The target was NAD(P)H-hydrate dehydratase from a Planctomycetota bacterium.

Target sequence: MCEVFRRANGAVVLDADGLNALAEFRGGDANPLVANGSDCKRPAMIVTPHPGEMARLRAAAGMPELKGDDDETRLRVAHEYAIRSGATVVLKGHRTVVCTSDRAYINTTGNPGMATGGMGDVLTGLIAALLGQGLEPFDAGRLAAHVHGAAADLCARRVGPVGYLARDVAEHIPPALAQVISAPIGFGQ

Starting minibinder sequence: MLSEEEIKKYVKAPKAAREIMKEAKEKGLSEEEFRERIRNNEAFKGFSEAYIELNISSIEAAVKSQ

Backbone model:
């Protein structure tokens, strides 16, 4: 069975397989994470849809289609779903949107060479690792999107603008992360 | 919930950062010059220092990758 959910530090990360499974549960209980009773607290969730998955999730929730691929439209798409679901939304694309009901970030790192197999798994794994280190979901998603794109930008310079693989990007994550945390900023501030 | 003004603010800041990055590449701006342009840009008014720094790091990484 594909891993549908990942747990880290009391949060759940949903990748593409998990998102498709949630979209197919329409028979009254569309939220399997609240399965054990009306009083159970639902764990914090991060969902990592690409645009097609996002469209299916919105349709399953009865939300209207918003046409456009500009940053404002993509932010509204993610924000509306974050309100409806209570999840942190990582809407993947050439400029990834990370959004909650009351916070947003639009990522600027990354390049077109990232459109290869397995790249989404690298991002999802990085989010899970950051959650395990104690970052709350929004910060984990925001930092993961930035570092993932920055690692791919290093790959583009060293390997070439196309042709690098997801594992090449993964190998560049430590130096990309070091560049971010070497600045005098704290993610716990 | 994000207000209309907040949505536009979150869209404007990274757009401004991308324009400053484009200018930095074209004109050969120093690291200090483009950091100053980010920090003084109205699109970043009201953002936390951590948010501004993440955007600056994003621009620096992109410039170095070129």

All structures and binding outcomes here came from computer models of the complex, not from measurements.

## Candidate 1: I7W+Y10F+P14K

The predicted effect of I7W+Y10F+P14K was to reduce target engagement relative to the starting design, which remained the template for further swaps. All three positions lay in the binder's first helix, where I7 had rested against target L75 and R76, Y10 against target A104, and P14 against target I106. The candidate could not be placed reliably on the target. A bulky tryptophan or a long, charged lysine may have crowded this face, but no single swap could be blamed.

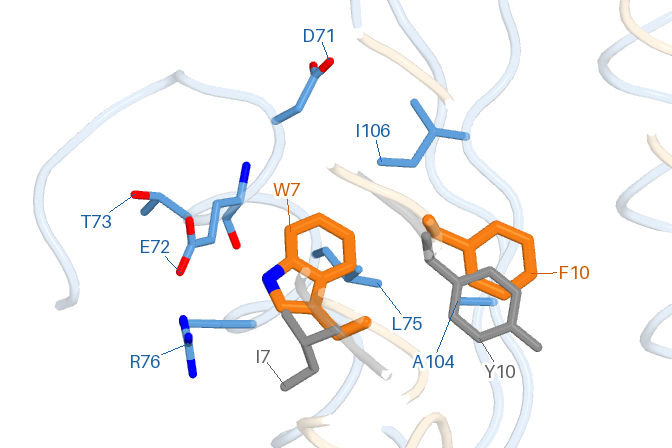
I7W and Y10F overlaid on the starting pose near target L75, R76 and A104, with old side chains gray, new ones orange and target residues blue. Throughout, dashed lines are the polar contacts of just the one model drawn; a bond that most other predictions lack is treated as absent in the text.

## Candidate 2: L2E

With L2E, predicted binding deteriorated relative to the template. L2, in the binder's N-terminal loop, had nestled against target H79, D102 and R103, while its backbone hydrogen-bonded to target H79 and S101. The glutamate version found no dependable binding position. It probably suffered from trading a hydrophobic contact for a negative charge close to target D102.

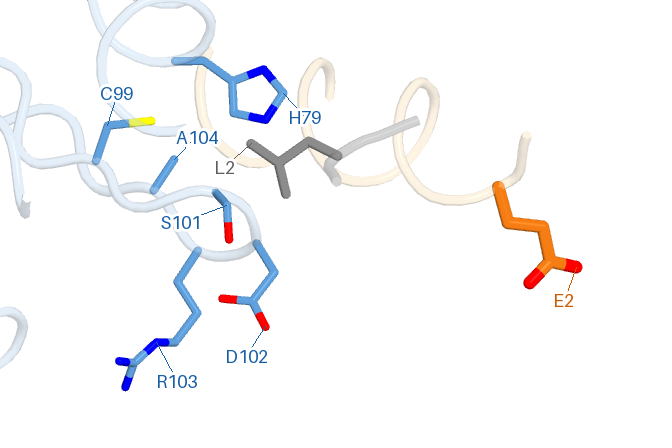
L2E overlaid on the template's pose beside target H79, S101, D102 and R103.

## Candidate 3: E4Q

Relative to the template, E4Q made the design a poorer binder in the prediction. E4, in the first helix, had formed a salt bridge with target R76, although it also lay near the like charge of target E72. Glutamine kept the shape but removed the charge, and the model no longer settled on a binding mode. The attraction to the arginine apparently outweighed any repulsion from the target's glutamate.

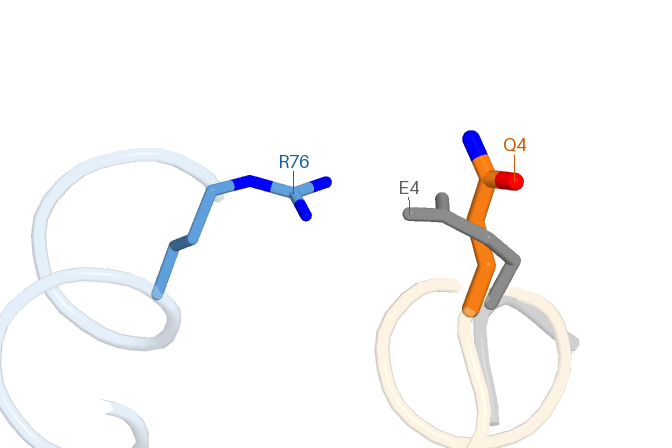
E4Q beside target R76.

## Candidate 4: S58A

What S58A did to predicted binding was strengthen it greatly, and this candidate became the template. S58, in the binder's third helix, had hydrogen-bonded to target T108, whereas alanine only grazed target T108, T109 and H146. New contacts appeared nearby: binder S57 hydrogen-bonded to target H146, binder F47 met target Q189, and binder A50 met target G186.

Giving up a hydrogen bond can pay, because a hydroxyl must shed water to enter an interface. Alanine avoids that cost and favors helical structure, so it may have let this helix seat better.

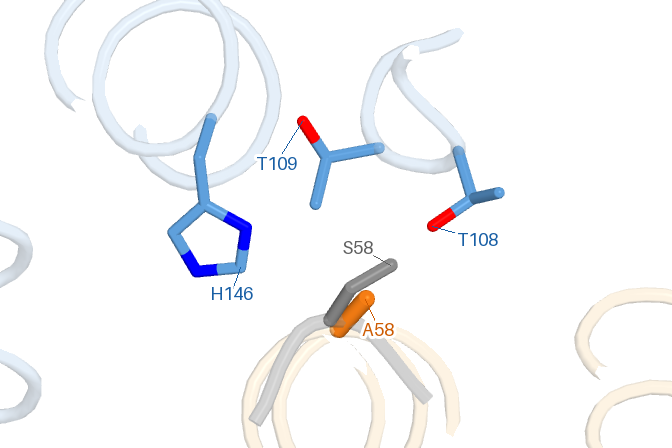
S58A near target T108, T109 and H146.

## Candidate 5: E53A

The binder with E53A roughly matched the template in predicted binding, and the swap was not kept. In the template, E53 of the third helix only brushed A183 and P184 in a target loop. Alanine leaned on target I185 instead, while the contacts of binder F47 and A50 with target Q189 and G186 disappeared. The glutamate's charge seemed dispensable, though the new contact may have offset the losses.

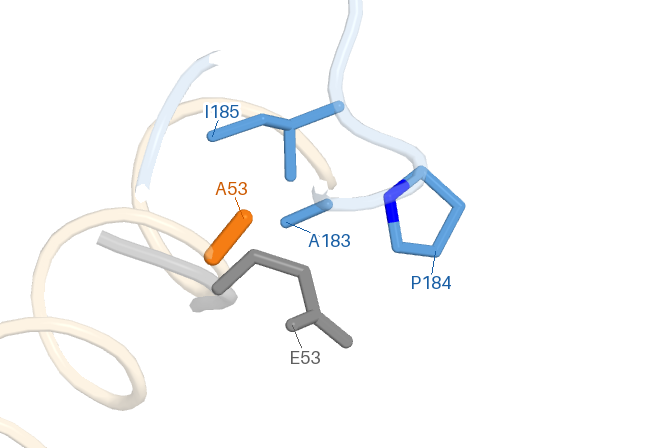
E53A beside target A183, P184 and I185.

## Candidate 6: A58V

The modeled effect of A58V was a large drop in target engagement relative to the template. Alanine had sat just within reach of target T108, T109 and H146, and with valine no credible complex emerged. Valine is larger, branches next to the backbone and is less suited to a helix. Taken with the serine result, this suggested a tight spot that preferred a very small, nonpolar side chain.

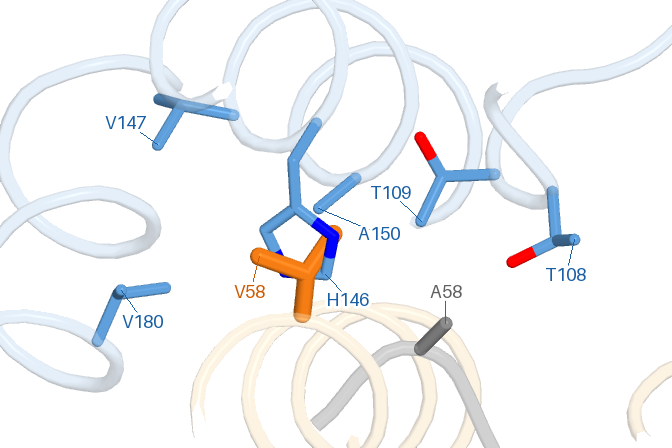
A58V overlaid on the template's pose among target T108, T109, H146 and A150.

## Candidate 7: S57Q+E60L+S65A

With S57Q+E60L+S65A, predicted binding improved, and all three third-helix swaps passed into the template. Binder position 57 gave up its hydrogen bond to target H146, and the longer glutamine lay against target V180 and A183. E60 had lacked a stable partner, whereas L60 reached target Q179. Binder A65 touched target D153 just as the serine had, and binder F47 lost target Q189.

Added nonpolar contact and a stronger tendency to form a helix were both plausible reasons for the gain, but the credit belonged to the set.

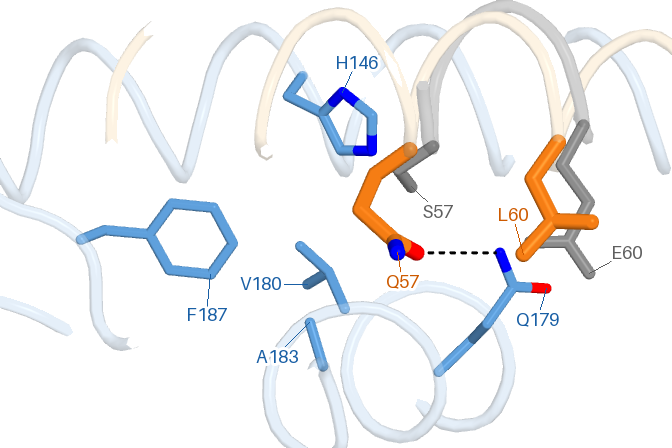
S57Q and E60L near target H146, Q179, V180 and A183.

## Candidate 8: Q57M

Relative to the template, Q57M made the design a weaker predicted binder, and glutamine was retained. Methionine touched the same target residues, V180 and A183, and binder E53 even gained a contact with target I185. The contacts therefore did not explain the decline. A polar tip may suit this site, but extra hydrophobicity alone did not help.

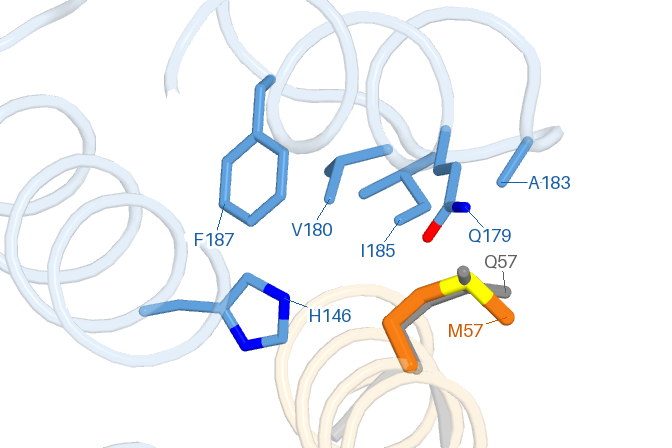
Q57M near target V180 and A183.

## Candidate 9: L54I

L54I left predicted binding essentially as it was, and the template kept leucine. From the third helix, both side chains lay against target Y105, R142 and H146. Aromatic rings and the carbon stem of an arginine offer surfaces for a hydrophobic residue, and this patch seemed to accept either branching pattern at the same size.

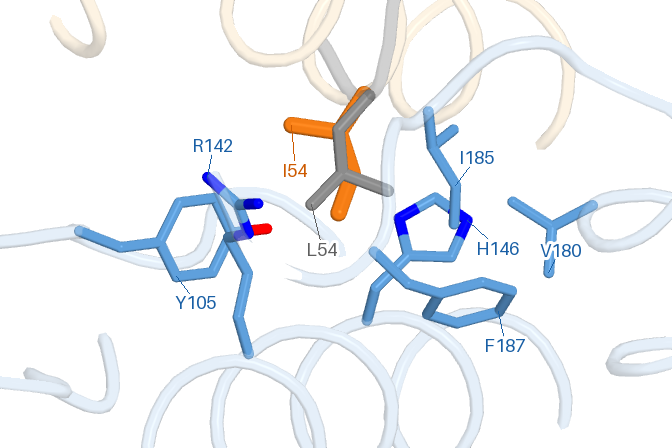
L54I among target Y105, R142 and H146.

## Candidate 10: E53L

The binder with E53L fell far short of the template in predicted binding. Binder E53 had by now settled against target A183 and P184, but the leucine version had no reliable placement. Since alanine had been tolerated on an earlier template, loss of charge alone was an unlikely cause. Leucine's branched, nonpolar bulk may have fitted poorly against this target loop.

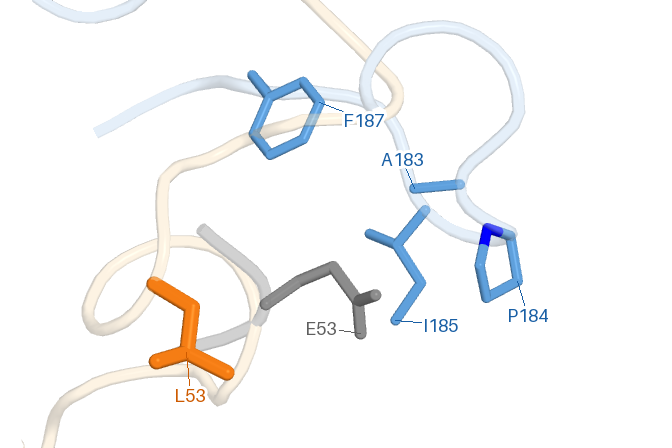
E53L overlaid on the template's pose beside target A183, P184, I185 and F187.

## Candidate 11: Y10F+V11R+M21H

The computed effect of Y10F+V11R+M21H was sharply reduced target engagement, and the set was dropped. In the template's first helix, Y10 had contacted target A104, V11 had contacted target D71 and E72, and M21 had skimmed target T108.

The candidate docked differently. Binder F10 met target L135, L143, V180 and I181, binder R11 met target G134 and L135, and binder H21 had no lasting partner. Arginine might have seemed a natural match for the target's two acidic residues, but it ended up elsewhere. Which swap displaced the binder remained unresolved.

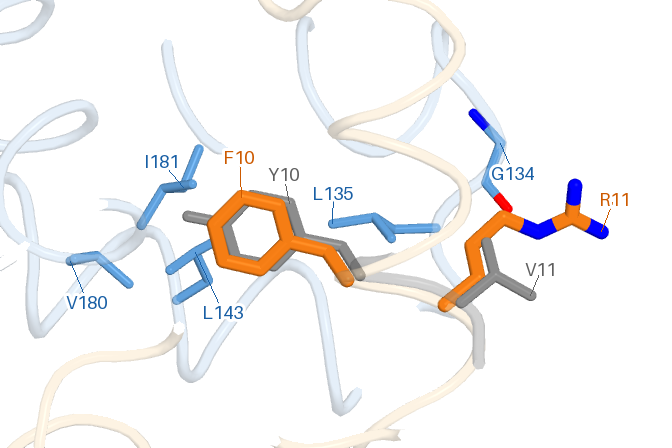
Y10F and V11R near target G134, L135, L143, V180 and I181, with the old binder overlaid on the candidate's pose.

## Candidate 12: L54R+L60F+A65V

With L54R+L60F+A65V, predicted binding deteriorated severely relative to the template. Along the third helix, L54 had contacted target Y105, R142 and H146, L60 target Q179, and A65 target D153. No convincing complex formed after the swaps. Placing a positive charge in a hydrophobic contact beside target R142 was a likely liability, although the larger residues at binder positions 60 and 65 could also have contributed.

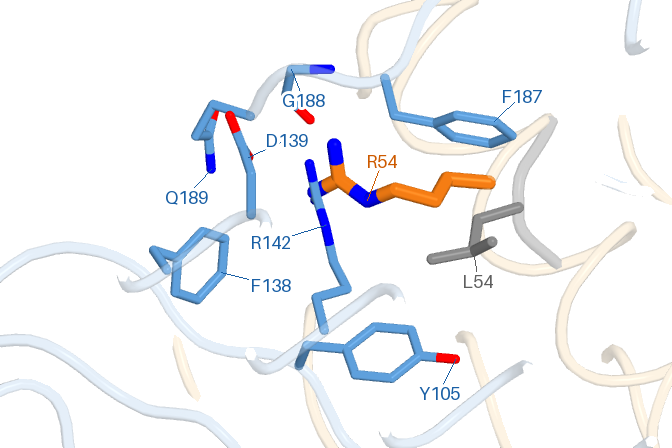
L54R overlaid on the template's pose near target Y105, D139, R142 and F187.

## Candidate 13: P14A

Relative to the template, P14A made the design a better predicted binder, and the swap was carried forward. Alanine preserved the first helix's contact with target I106, while binder L2 picked up target R103 and binder E53 picked up target I185. Proline lacks the backbone NH used in helical hydrogen bonds, so alanine may have regularized the helix while remaining small enough for the site.

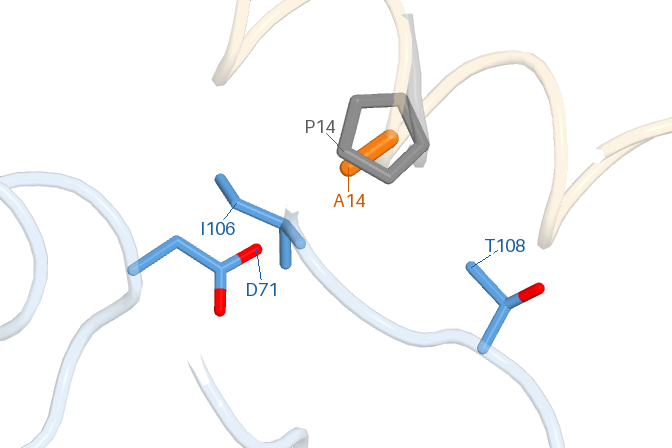
P14A near target D71, I106 and T108.

## Candidate 14: M1H+E4D+A50S

M1H+E4D+A50S did little to predicted binding, and the template stood. At the binder's N-terminus, histidine kept the contact with target I83 but lost the backbone hydrogen bond to target S101. Binder D4 retained the salt bridge with target R76 and was no longer close to target E72. In the third helix, A50 had only grazed target I185, whereas serine hydrogen-bonded to target R142. Binder K8 also gained target E72, and binder E53 lost target A183.

Gains and losses may have canceled. The surviving salt bridge fitted the idea that binder position 4 needed an acid more than a particular length.

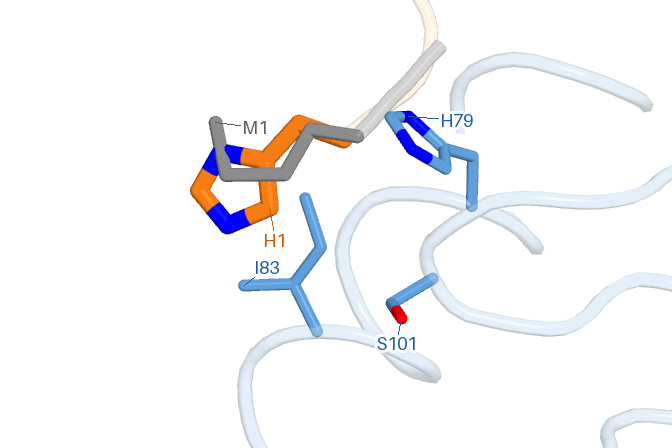
M1H near target H79, I83 and S101.

## Candidate 15: N55H

The binder with N55H performed about as well as the template in the prediction, and the swap was set aside. N55, in the third helix, had made only marginal contact with target T108, while histidine lay against target Y105. Binder K8 and Y10 gained contacts with target E72 and R103, respectively, and binder Y51 hydrogen-bonded to the backbone of target A104. These additions brought no clear benefit, for reasons the contacts did not reveal.

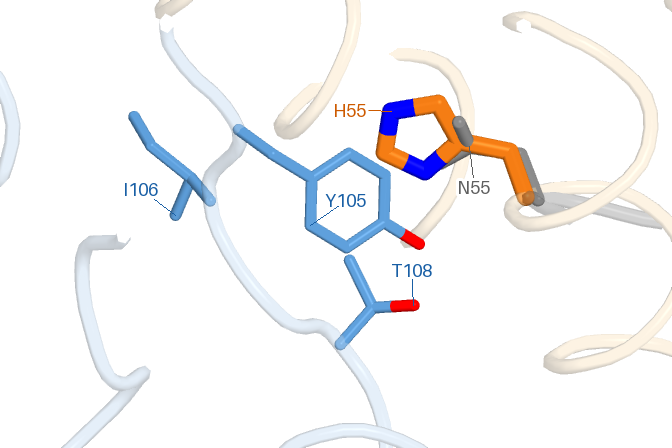
N55H near target Y105, I106 and T108.

## Candidate 16: Y51F+L54I+Q57D

The predicted effect of Y51F+L54I+Q57D was a steep loss of target engagement relative to the template. In the third helix, Y51 had rested on target Y105, L54 on target Y105, R142 and H146, and Q57 on target V180 and A183. The candidate's position on the target became uncertain.

L54I had been harmless alone, so suspicion fell on the other swaps or on the combination. Aspartate would put a short, charged side chain against nonpolar residues, and phenylalanine removed the tyrosine's hydroxyl.

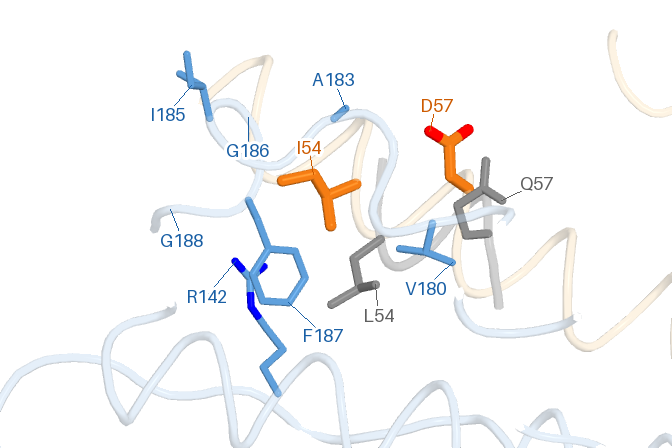
L54I and Q57D near target R142, V180, A183 and I185.

## Candidate 17: A50M

With A50M, predicted binding stayed about the same, and the swap was not adopted. Alanine in the third helix had scarcely reached target I185, whereas methionine extended to target F187. Binder R35 gained target P184 as binder E53 lost it, and binder L60 renewed its contact with target Q179. There seemed to be room for a longer side chain here, but little reward for filling it.

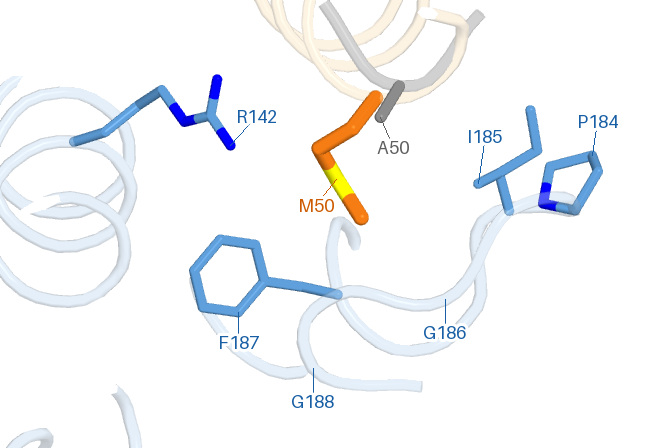
A50M near target I185, G186 and F187.

## The best design

Candidate 13 was the best overall, with a confidently modeled interface and far better predicted binding than the start. It carried P14A+S57Q+S58A+E60L+S65A.

Final sequence: MLSEEEIKKYVKAAKAAREIMKEAKEKGLSEEEFRERIRNNEAFKGFSEAYIELNIQAILAAVKAQ

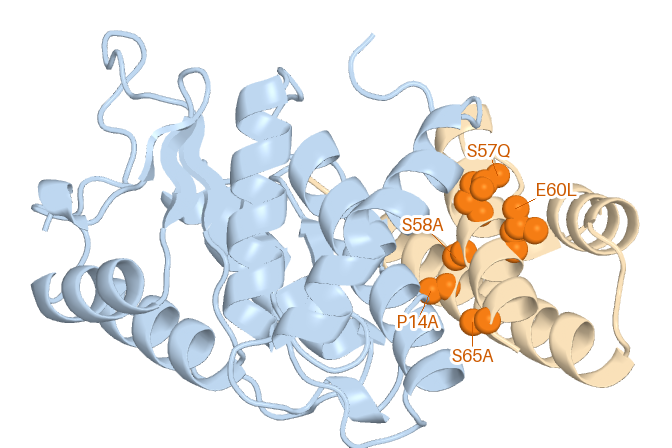
The whole final complex, with the target pale blue, the binder pale orange and side chains that differ from the start as orange spheres.

## What the predictions favored for this target

The modeled interface rested on the binder's N-terminal loop and its first and third helices. In the first stretch, the predictions favored leucine at position 2 against target H79, D102 and R103, an acid at position 4 facing target R76, and alanine over proline at position 14 against target I106. Binder I7, Y10 and V11 lined this face, and binder R18 formed a salt bridge with target D71, though none was varied alone.

In the third helix, alanine at position 58, beside target T108 and H146, gave the largest predicted gain. Position 54 accepted leucine or isoleucine against target Y105, R142 and H146, with binder Y51 also touching Y105. Glutamine was preferred to methionine at position 57 against target V180 and A183, while L60 and A65 were supported only as a set with Q57. Binder positions 50 and 55 tolerated the swaps tried without a clear gain.

The predictions argued against glutamate at binder position 2, loss of the charge at 4, leucine at 53, and serine or valine at 58. Less certainly, because these came in groups, they discouraged new charges at binder positions 11, 14, 54 and 57. Small side chains that suited the helices tended to do more for predicted binding than added bulk or extra contacts.